A histidine sits in the middle of this site on an RNA polymerase sigma-like factor, partway along a helix that presents a mixture of polar and hydrophobic side chains to a 64-residue minibinder.

Target sequence: MYTVMTKRRRSEHYVNNKEFLAAIVEYKRKVREAAEKEHPGITNSELKSWKSPNKPQITNYLGECFLKIATHLSYKPNFVNYMFKDDMICDGIENCVQYINNFDPEKSSNPFAYFTQIIHYAFLRRIQKEKKQLEIKTKIIERSGYSEVFSDDGMMAGTESDYNTIKDNINYRYNQ

Starting binder: MTVHELLNKLNESKSIEEARYYVKKLYEEIEVANLSEEERRFFRAFTKDQAEIVIRFLEEEEAQ

Predicted structure:
């Protein structure tokens, strides 16, 4: 919820790594418990691919951790000033949820590093997707010569304005 | 070793010396990998962010 982010405490501390690790371990324990109940004797390999409506949802605490990490990362110079910032943050959180069961506490006791990496990749993928979509739209408009847009009756007017808006957005990003 | 594999090794480092080794290897690999210049800038910043997280964590563990 948008309001929840604005009511964050004065402390700008991200995530306590020990608490975060403990919450992940407890979540994975609950996932294993639910999987064992549904499939007694399930192996670790089978557990990794297990999909079920009985799989526990991510806890509120874990969701808040992912949100804090993604939000902080979204303010880094490489990621700031994108109109799709909220989409980037959502992608980051979704990937964290998708891959939480792949985190291995025996390999690392630093989940903050693990999930920050996941969010970096999610942000990169979103940025590349949005840049590719913008380039395609720009090439279509230039190739068409705007004739398709100018054939409108003018009731929805702004076809010239739409082209200028797209051009200004390109120039704005270019001048940053 | 790929940039991705090196990032995994950095995240799993158990000593500051090990982390610094993988940071050095990351910066070296980023310059020779088949990446666009925009991707190189991204991974340089990415490497810096991850290094700070990992090294800070390891420093905190040694202080305990």
């Amino acid at each position: 919820m948008y309001t929840v982010m604005t009511k964050r405490r004065r402390s700008e501390h991200y995530v306590n790594n020990k608490e975060f690790l403990a919450a992940i371990v407890e979540y994975k324990r609950k996932v294993r418990e639910a999987a064992e109940k549904e499939h007694p004797g399930i192996t670790n390999s089978e557990l990794k691919s297990w999909k079920s409506p009985n799989k526990p949802q991510i806890t509120n605490y874990l969701g808040e951790c992912f949100l804090k990490i993604a939000t902080h990362l979204s303010y880094k110079p490489n990621f700031v000033n994108y109109m799709f910032k909220d989409d980037m943050i959502c992608d980051g959180i979704e990937n964290c949820v998708q891959y939480i069961n792949n985190f291995d506490p025996e390999k690392s006791s630093n989940p903050f590093a693990y999930f920050t990496q996941i969010i970096h990749y999610a942000f990169l993928r979103r940025i590349q997707k949005e840049k590719k979509q913008l380039e395609i739209k720009t090439k279509i408009i230039e190739r068409s010569g705007y004739s398709e847009v100018f054939s409108d009756d003018g009731m929805m007017a702004g076809t010239e304005s739409d082209y200028n808006t797209i051009k200004d957005n390109i120039n704005y990003r270019y001048n940053q | 070793m790929t940039v991705h594999e090196l990032l995994n090794k950095l995240n799993e480092s158990k000593s500051i010396e090990e982390a610094r080794y993988y940071v050095k290897k990351l910066y070296e690999e980023i310059e020779v990998a088949n990446l666009s210049e925009e991707e190189r800038r991204f991974f340089r910043a990415f490497t810096k962010d991850q290094a700070e997280i990992v090294i800070r964590f390891l420093e905190e563990e040694e202080a305990q």

Every structure and effect on binding described here is a computed prediction, presumably a reasonable guess, and none has been measured.

That histidine is the target's His120, and the binder's third helix lies across it, touching it with Phe42, Phe46 and Asp49. Further along, binder Gln50 and Ile53 meet target Ala113 and Thr116, while near the start of the helix Glu38 pairs with target Lys131. The binder's first helix runs alongside, with His4 hydrogen bonding to target Tyr121, and Asn8 and Asn11 to target Gln117.

The first trial, Phe42Tyr, is predicted to be very harmful. The original phenylalanine rests against target Phe79, His120 and Leu124, whereas the tyrosine variant cannot be placed reliably on the target. The only addition is a hydroxyl, which suggests that this largely hydrophobic patch lacks either the room for it or a partner to replace the water it would shed.

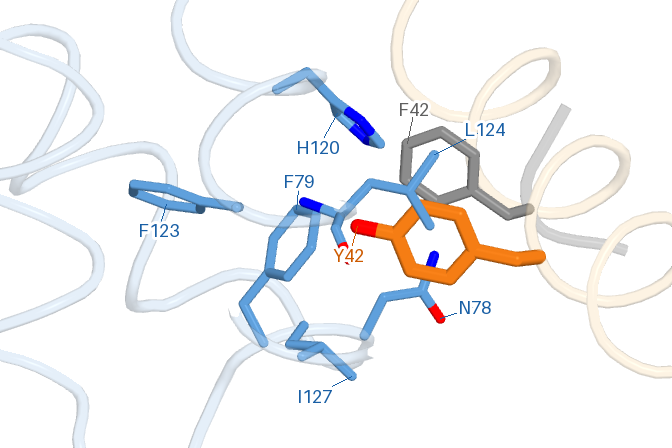
Phe42Tyr beside target Phe79, His120 and Leu124, with the old side chain in gray, the new one in orange and target residues in blue. Each close-up shows one of several predicted models, with close polar atoms joined by dashes; a bond that most other predictions lack is treated as absent in the text.

Arg41Thr/Ala45Leu/Asp49Gln leaves predicted binding essentially unchanged. Gln49 keeps the hydrogen bond to target His120 but trades the salt bridge with Lys76 for a hydrogen bond to Asn78. Leu45 also reaches target Asn78, while Thr41 loses the arginine's faint contact there. Gains and losses may cancel, and the starting design stays.

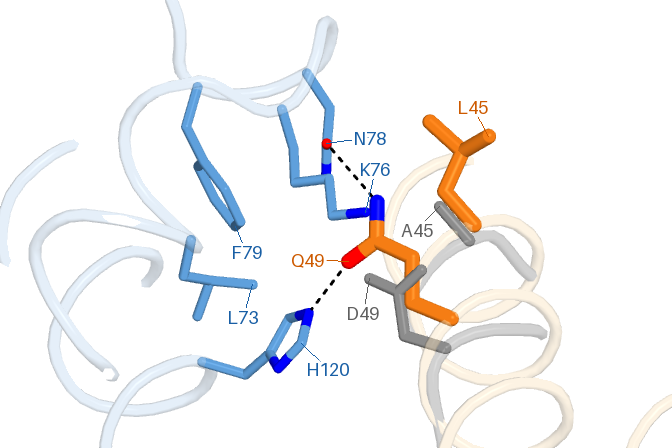
Asp49Gln and Ala45Leu near target Lys76, Asn78 and His120.

With Phe42Leu, predicted binding is improved. Leucine keeps the contact with target Phe79 and exchanges His120 and Leu124 for Ile127. Nearby, binder Glu38 and Arg41 gain hydrogen bonds to target Tyr82, and Arg41 another to Asn78, although Phe46 loses its packing against target Gln117 and Tyr121. A smaller hydrophobic side chain may let this end of the helix settle against the target's loop, consistent with the poor showing of tyrosine. This becomes the best design so far.

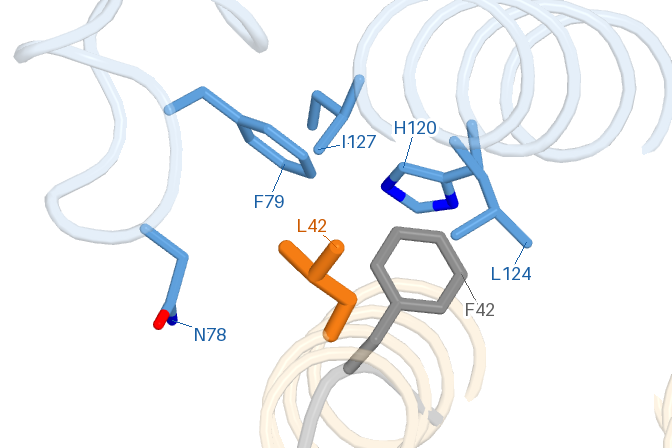
Phe42Leu among target Phe79, Leu124 and Ile127.

Leu42Phe/Phe46Asp/Glu61Leu sharply reduces predicted binding, and no dependable complex emerges. Besides undoing the previous gain, it puts a charge where Phe46 lies against target Phe79, His120 and Leu124. Burying a carboxylate there is probably costly, whereas Glu61 only grazes target Ser109, but the effects are not separated.

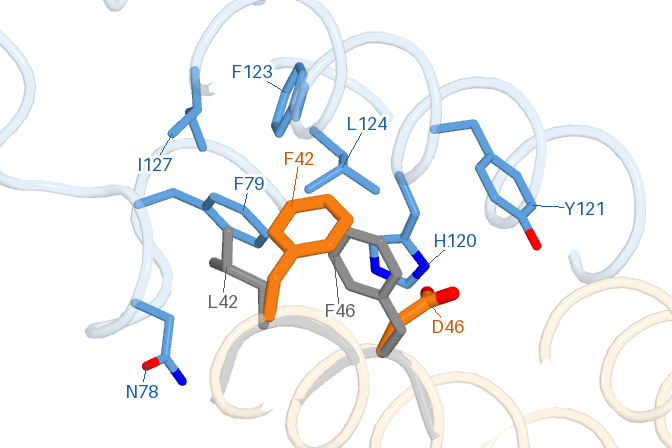
Leu42Phe and Phe46Asp, overlaid on the earlier pose, with target Phe79, His120 and Leu124.

The single substitution Ile53Phe is predicted to do considerable harm. Isoleucine fits against target Phe112, Ala113 and Thr116; the ring keeps Phe112 and Thr116 but leaves Ala113 for Leu73. Both side chains are hydrophobic, so shape seems to matter here, with the compact, branched one better matched to the surface.

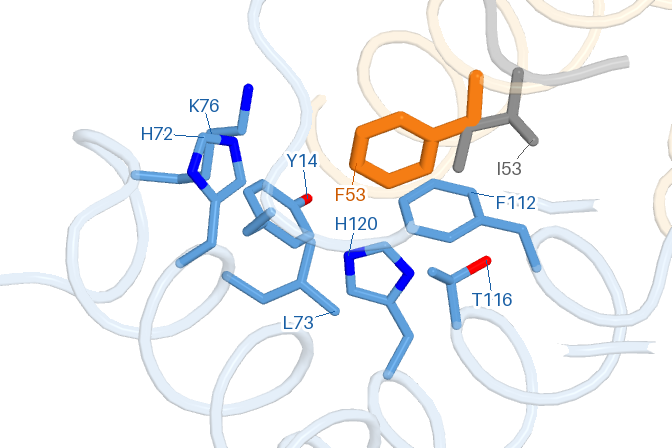
Ile53Phe with target Leu73, Phe112 and Thr116.

Predicted binding falls steeply with Asn8His/Val23Ile/Gln50Met, which has no trustworthy placement. In the best design so far, Asn8 hydrogen bonds to target Gln117, and Gln50 to His120 and the backbone of Ala113. Val23, in the second helix, makes no lasting target contact, though enlarging it could disturb the binder's own packing. This trial alone cannot tell these possibilities apart.

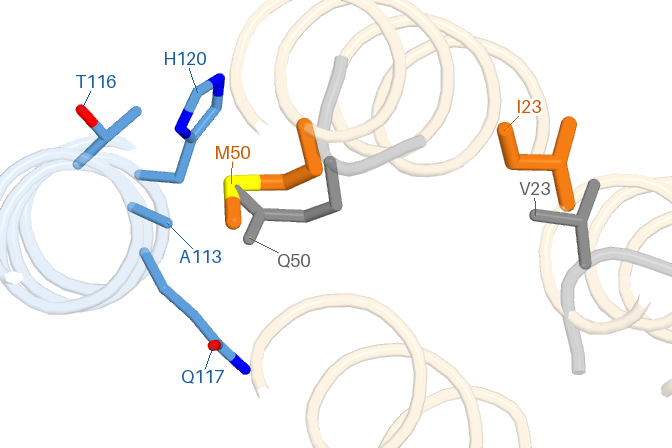
Gln50Met and Val23Ile, shown with target Ala113, Thr116, Gln117 and His120.

Ile53Lys is predicted to be strongly harmful. The isoleucine's contacts with target Phe112, Ala113 and Thr116 give way to an uncertain complex. Those residues offer no negative charge to balance a lysine, so this position appears to need nonpolar character as well as a suitable shape.

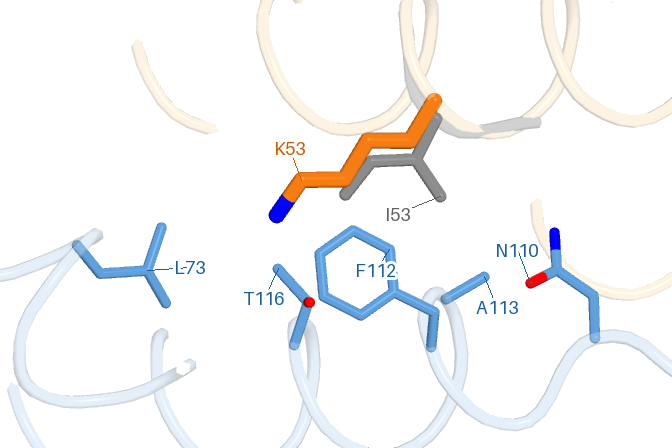
Ile53Lys, overlaid on the earlier pose, near target Phe112, Ala113 and Thr116.

For Val3Arg/Gln50Met/Phe57Arg, predicted binding is greatly reduced. Val3 only brushes target Tyr121, but Gln50 supplies hydrogen bonds and Phe57 covers target Ser109 and Asn110. Losing those interactions or adding two positive charges could be responsible; without a credible arrangement for the variant, the cause stays open.

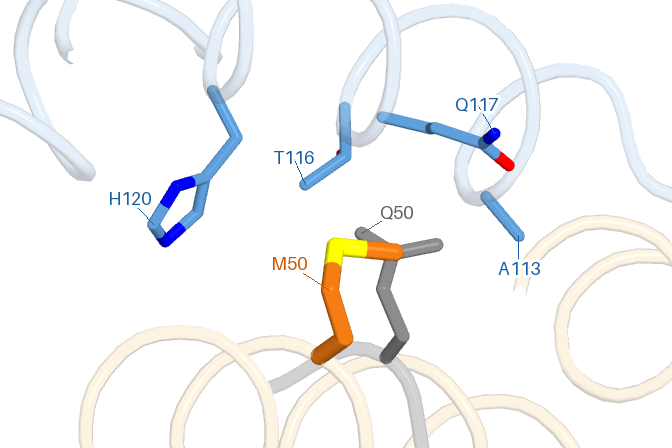
Gln50Met facing target Ala113, Thr116, Gln117 and His120.

Val3Trp/Asn11Met/Gln50Leu is expected to be very harmful. Met11 and Leu50 both lie against target Ala113 and Gln117, but lose their predecessors' hydrogen bonds, and Trp3 finds no steady partner. The binder shifts, gaining some packing elsewhere while its His4, Asn8 and Arg41 lose hydrogen bonds to target Tyr121, Gln117 and Tyr82, respectively. Extra hydrophobic contact apparently does not make up for so much of the polar network.

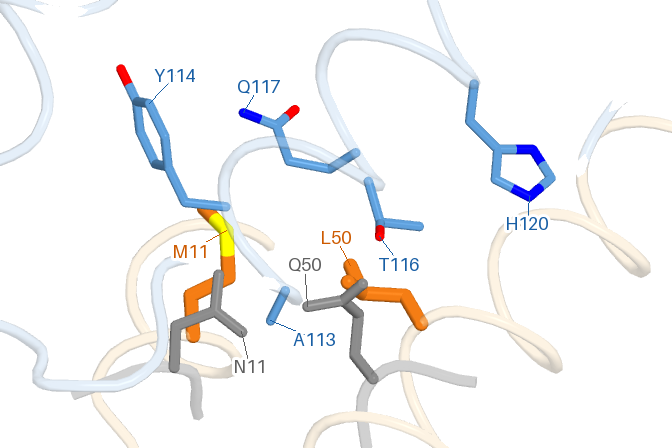
Gln50Leu and Asn11Met around target Ala113 and Gln117.

The trial of His4Ile/Glu38Val/Phe57Ser brings a large reduction in predicted binding, leaving the binder's position unresolved. It removes side chains that engage separate parts of the target: His4 at Tyr121, Glu38 at Tyr82 and Lys131, and Phe57 at Ser109 and Asn110. Loosening several edges at once is a plausible explanation, though no single loss can be blamed.

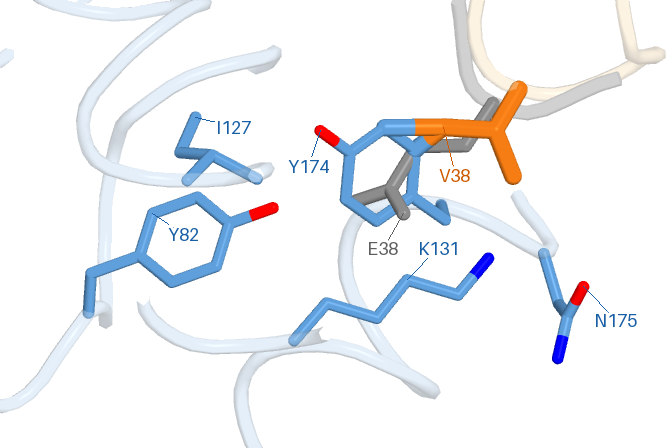
Glu38Val near target Tyr82, Ile127 and Lys131.

Asn8His/Phe46Met/Gln50Met is predicted to be helpful. Met46 lies against target His120 and Tyr121, and Met50 spans Ala113, Thr116 and Gln117 without the glutamine's hydrogen bonds. His8 keeps only a glancing contact with target Gln117, while binder Asn11 picks up a hydrogen bond to the backbone of Ala113. Flexible methionines may mould well to the target helix together.

Asn8His and Gln50Met also appear in the unfavorable trial with Val23Ile, so their surroundings evidently matter, whether through adding Met46 or keeping Val23. All three new substitutions join Leu42 in the best design so far.

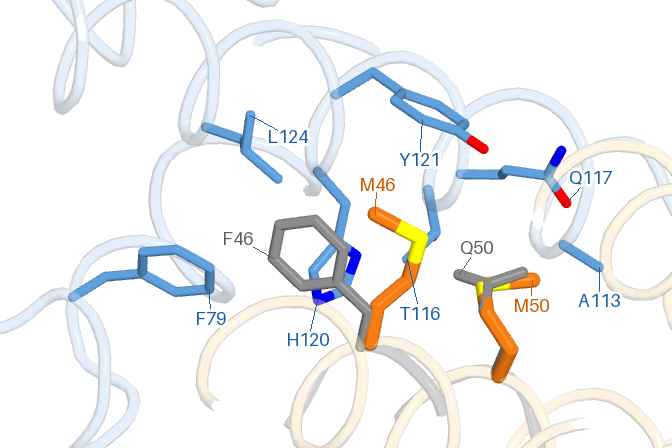
Gln50Met and Phe46Met along target Ala113, Gln117, His120 and Tyr121.

Predicted binding is much reduced by His4Phe/Glu12Ile/Met50Tyr, which yields no convincing complex. Phenylalanine cannot reproduce the His4 hydrogen bond to target Tyr121, and a rigid tyrosine may be too bulky where Met50 meets target Ala113, Thr116 and Gln117. Glu12 scarcely reaches target Lys107, making it a less obvious suspect.

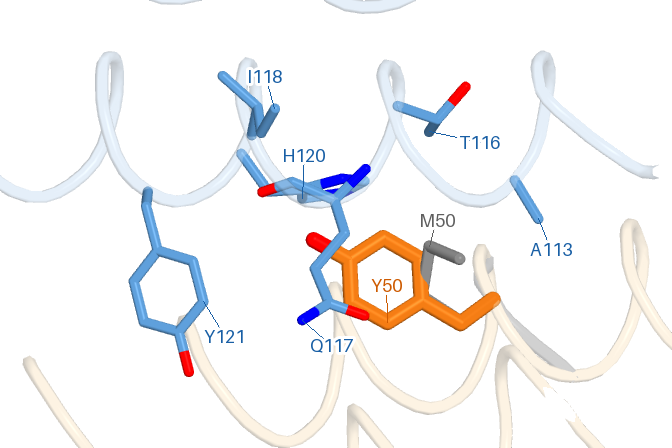
Met50Tyr, overlaid on the earlier pose, beside target Ala113, Thr116 and Gln117.

Leu7Met is predicted to be highly harmful. Leucine sits against target Tyr121, whereas methionine only skims Tyr121 and Gln117, and binder Asn11 loses its hydrogen bond to the backbone of target Ala113. The first helix may be seated less well, although these modest changes only partly explain so large an effect.

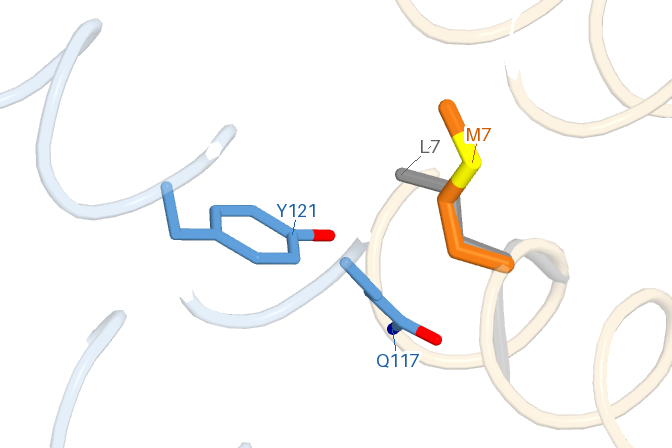
Leu7Met with target Gln117 and Tyr121, the old binder overlaid on the new pose.

With Asn11Arg/Asp49Ala/Phe57Tyr, predicted binding drops heavily and the placement becomes unreliable. Arginine is much longer than the asparagine that links target Ala113 and Gln117. Alanine can neither pair with target Lys76 nor hydrogen bond to His120, a bond that the earlier Gln49 preserves. Tyr57 adds a hydroxyl near target Ser109 and Asn110. Any of these could contribute.

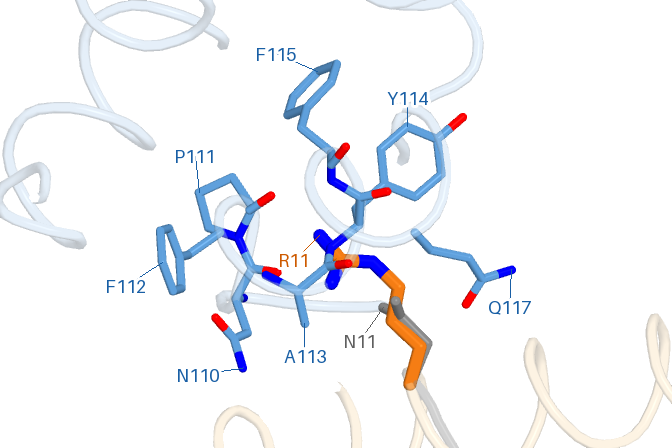
Asn11Arg, overlaid on the earlier pose, near target Ala113, Tyr114 and Gln117.

Leu7Asn/Ser15Thr/Glu61Gln improves predicted binding. In place of leucine's packing, Asn7 hydrogen bonds to target Tyr121 and, through its backbone, to Gln117. Binder position 15 still has no steady target contact, and position 61 still just grazes target Ser109. The new bonds make Asn7 the likeliest source of the gain, though it is not tested alone. All three substitutions are carried forward.

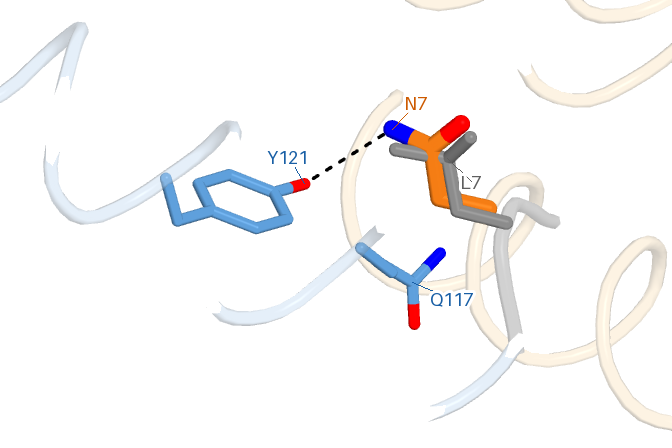
Leu7Asn beside target Gln117 and Tyr121.

Met46Tyr/Asp49Leu/Ile53Lys is predicted to be severely harmful, with no well-defined complex. Lysine at binder position 53 is already very unfavorable on its own in an earlier design. In addition, Leu49 gives up the polar bonds to target Lys76 and His120, and Tyr46 puts a rigid ring where methionine follows target Gln117, His120 and Tyr121.

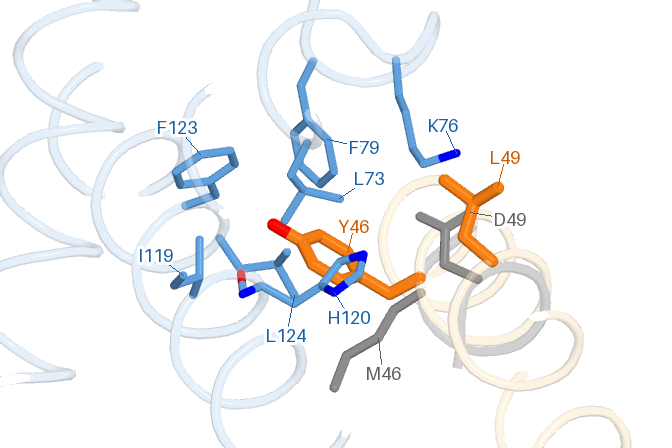
Met46Tyr and Asp49Leu, overlaid on the earlier pose, with target Lys76, Phe79 and His120.

The best design overall carries Leu7Asn/Asn8His/Ser15Thr/Phe42Leu/Phe46Met/Gln50Met/Glu61Gln. Its predicted binding is greatly improved over the start, and its interface is modelled with confidence.

Final binder: MTVHELNHKLNESKTIEEARYYVKKLYEEIEVANLSEEERRLFRAMTKDMAEIVIRFLEEQEAQ

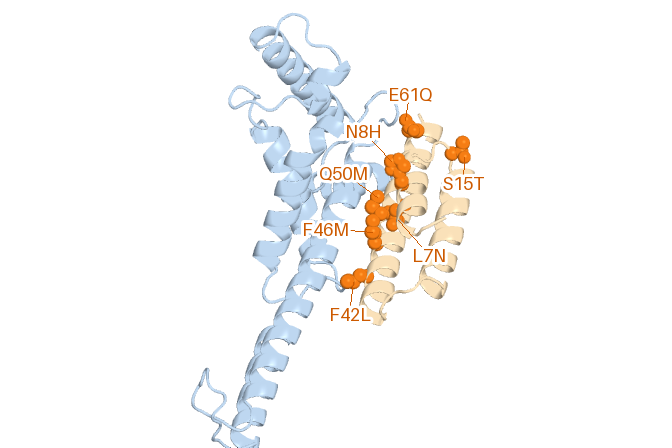
The whole final complex, with the target in pale blue, the binder in pale orange and side chains that differ from the start as orange spheres.

For this target, the predictions favor a hydrophobic stripe of mostly medium-sized side chains along the binder's third helix. The clearest evidence, from single substitutions, supports leucine at 42, against target Phe79, Leu124 and Ile127, and isoleucine at 53, against target Phe112, Ala113 and Thr116. Between them, methionines at 46 and 50 are favored as part of a combination. Binder Phe43 and Phe57 add packing, though neither is varied alone.

Around that stripe, the predictions favor polar partners. On the first helix, His4, Asn7 and Asn11 hydrogen bond with target Tyr121, Gln117 and the Ala113 backbone. Binder Asp49 engages target Lys76 and His120, with glutamine tolerated in one combination, while Glu38, Glu39 and Arg41 reach target Asn78, Tyr82, Gln128 and Lys131. The predictions argue against tyrosine at 42, phenylalanine or lysine at 53, methionine at 7, and broadly replacing this polar rim with hydrophobic side chains.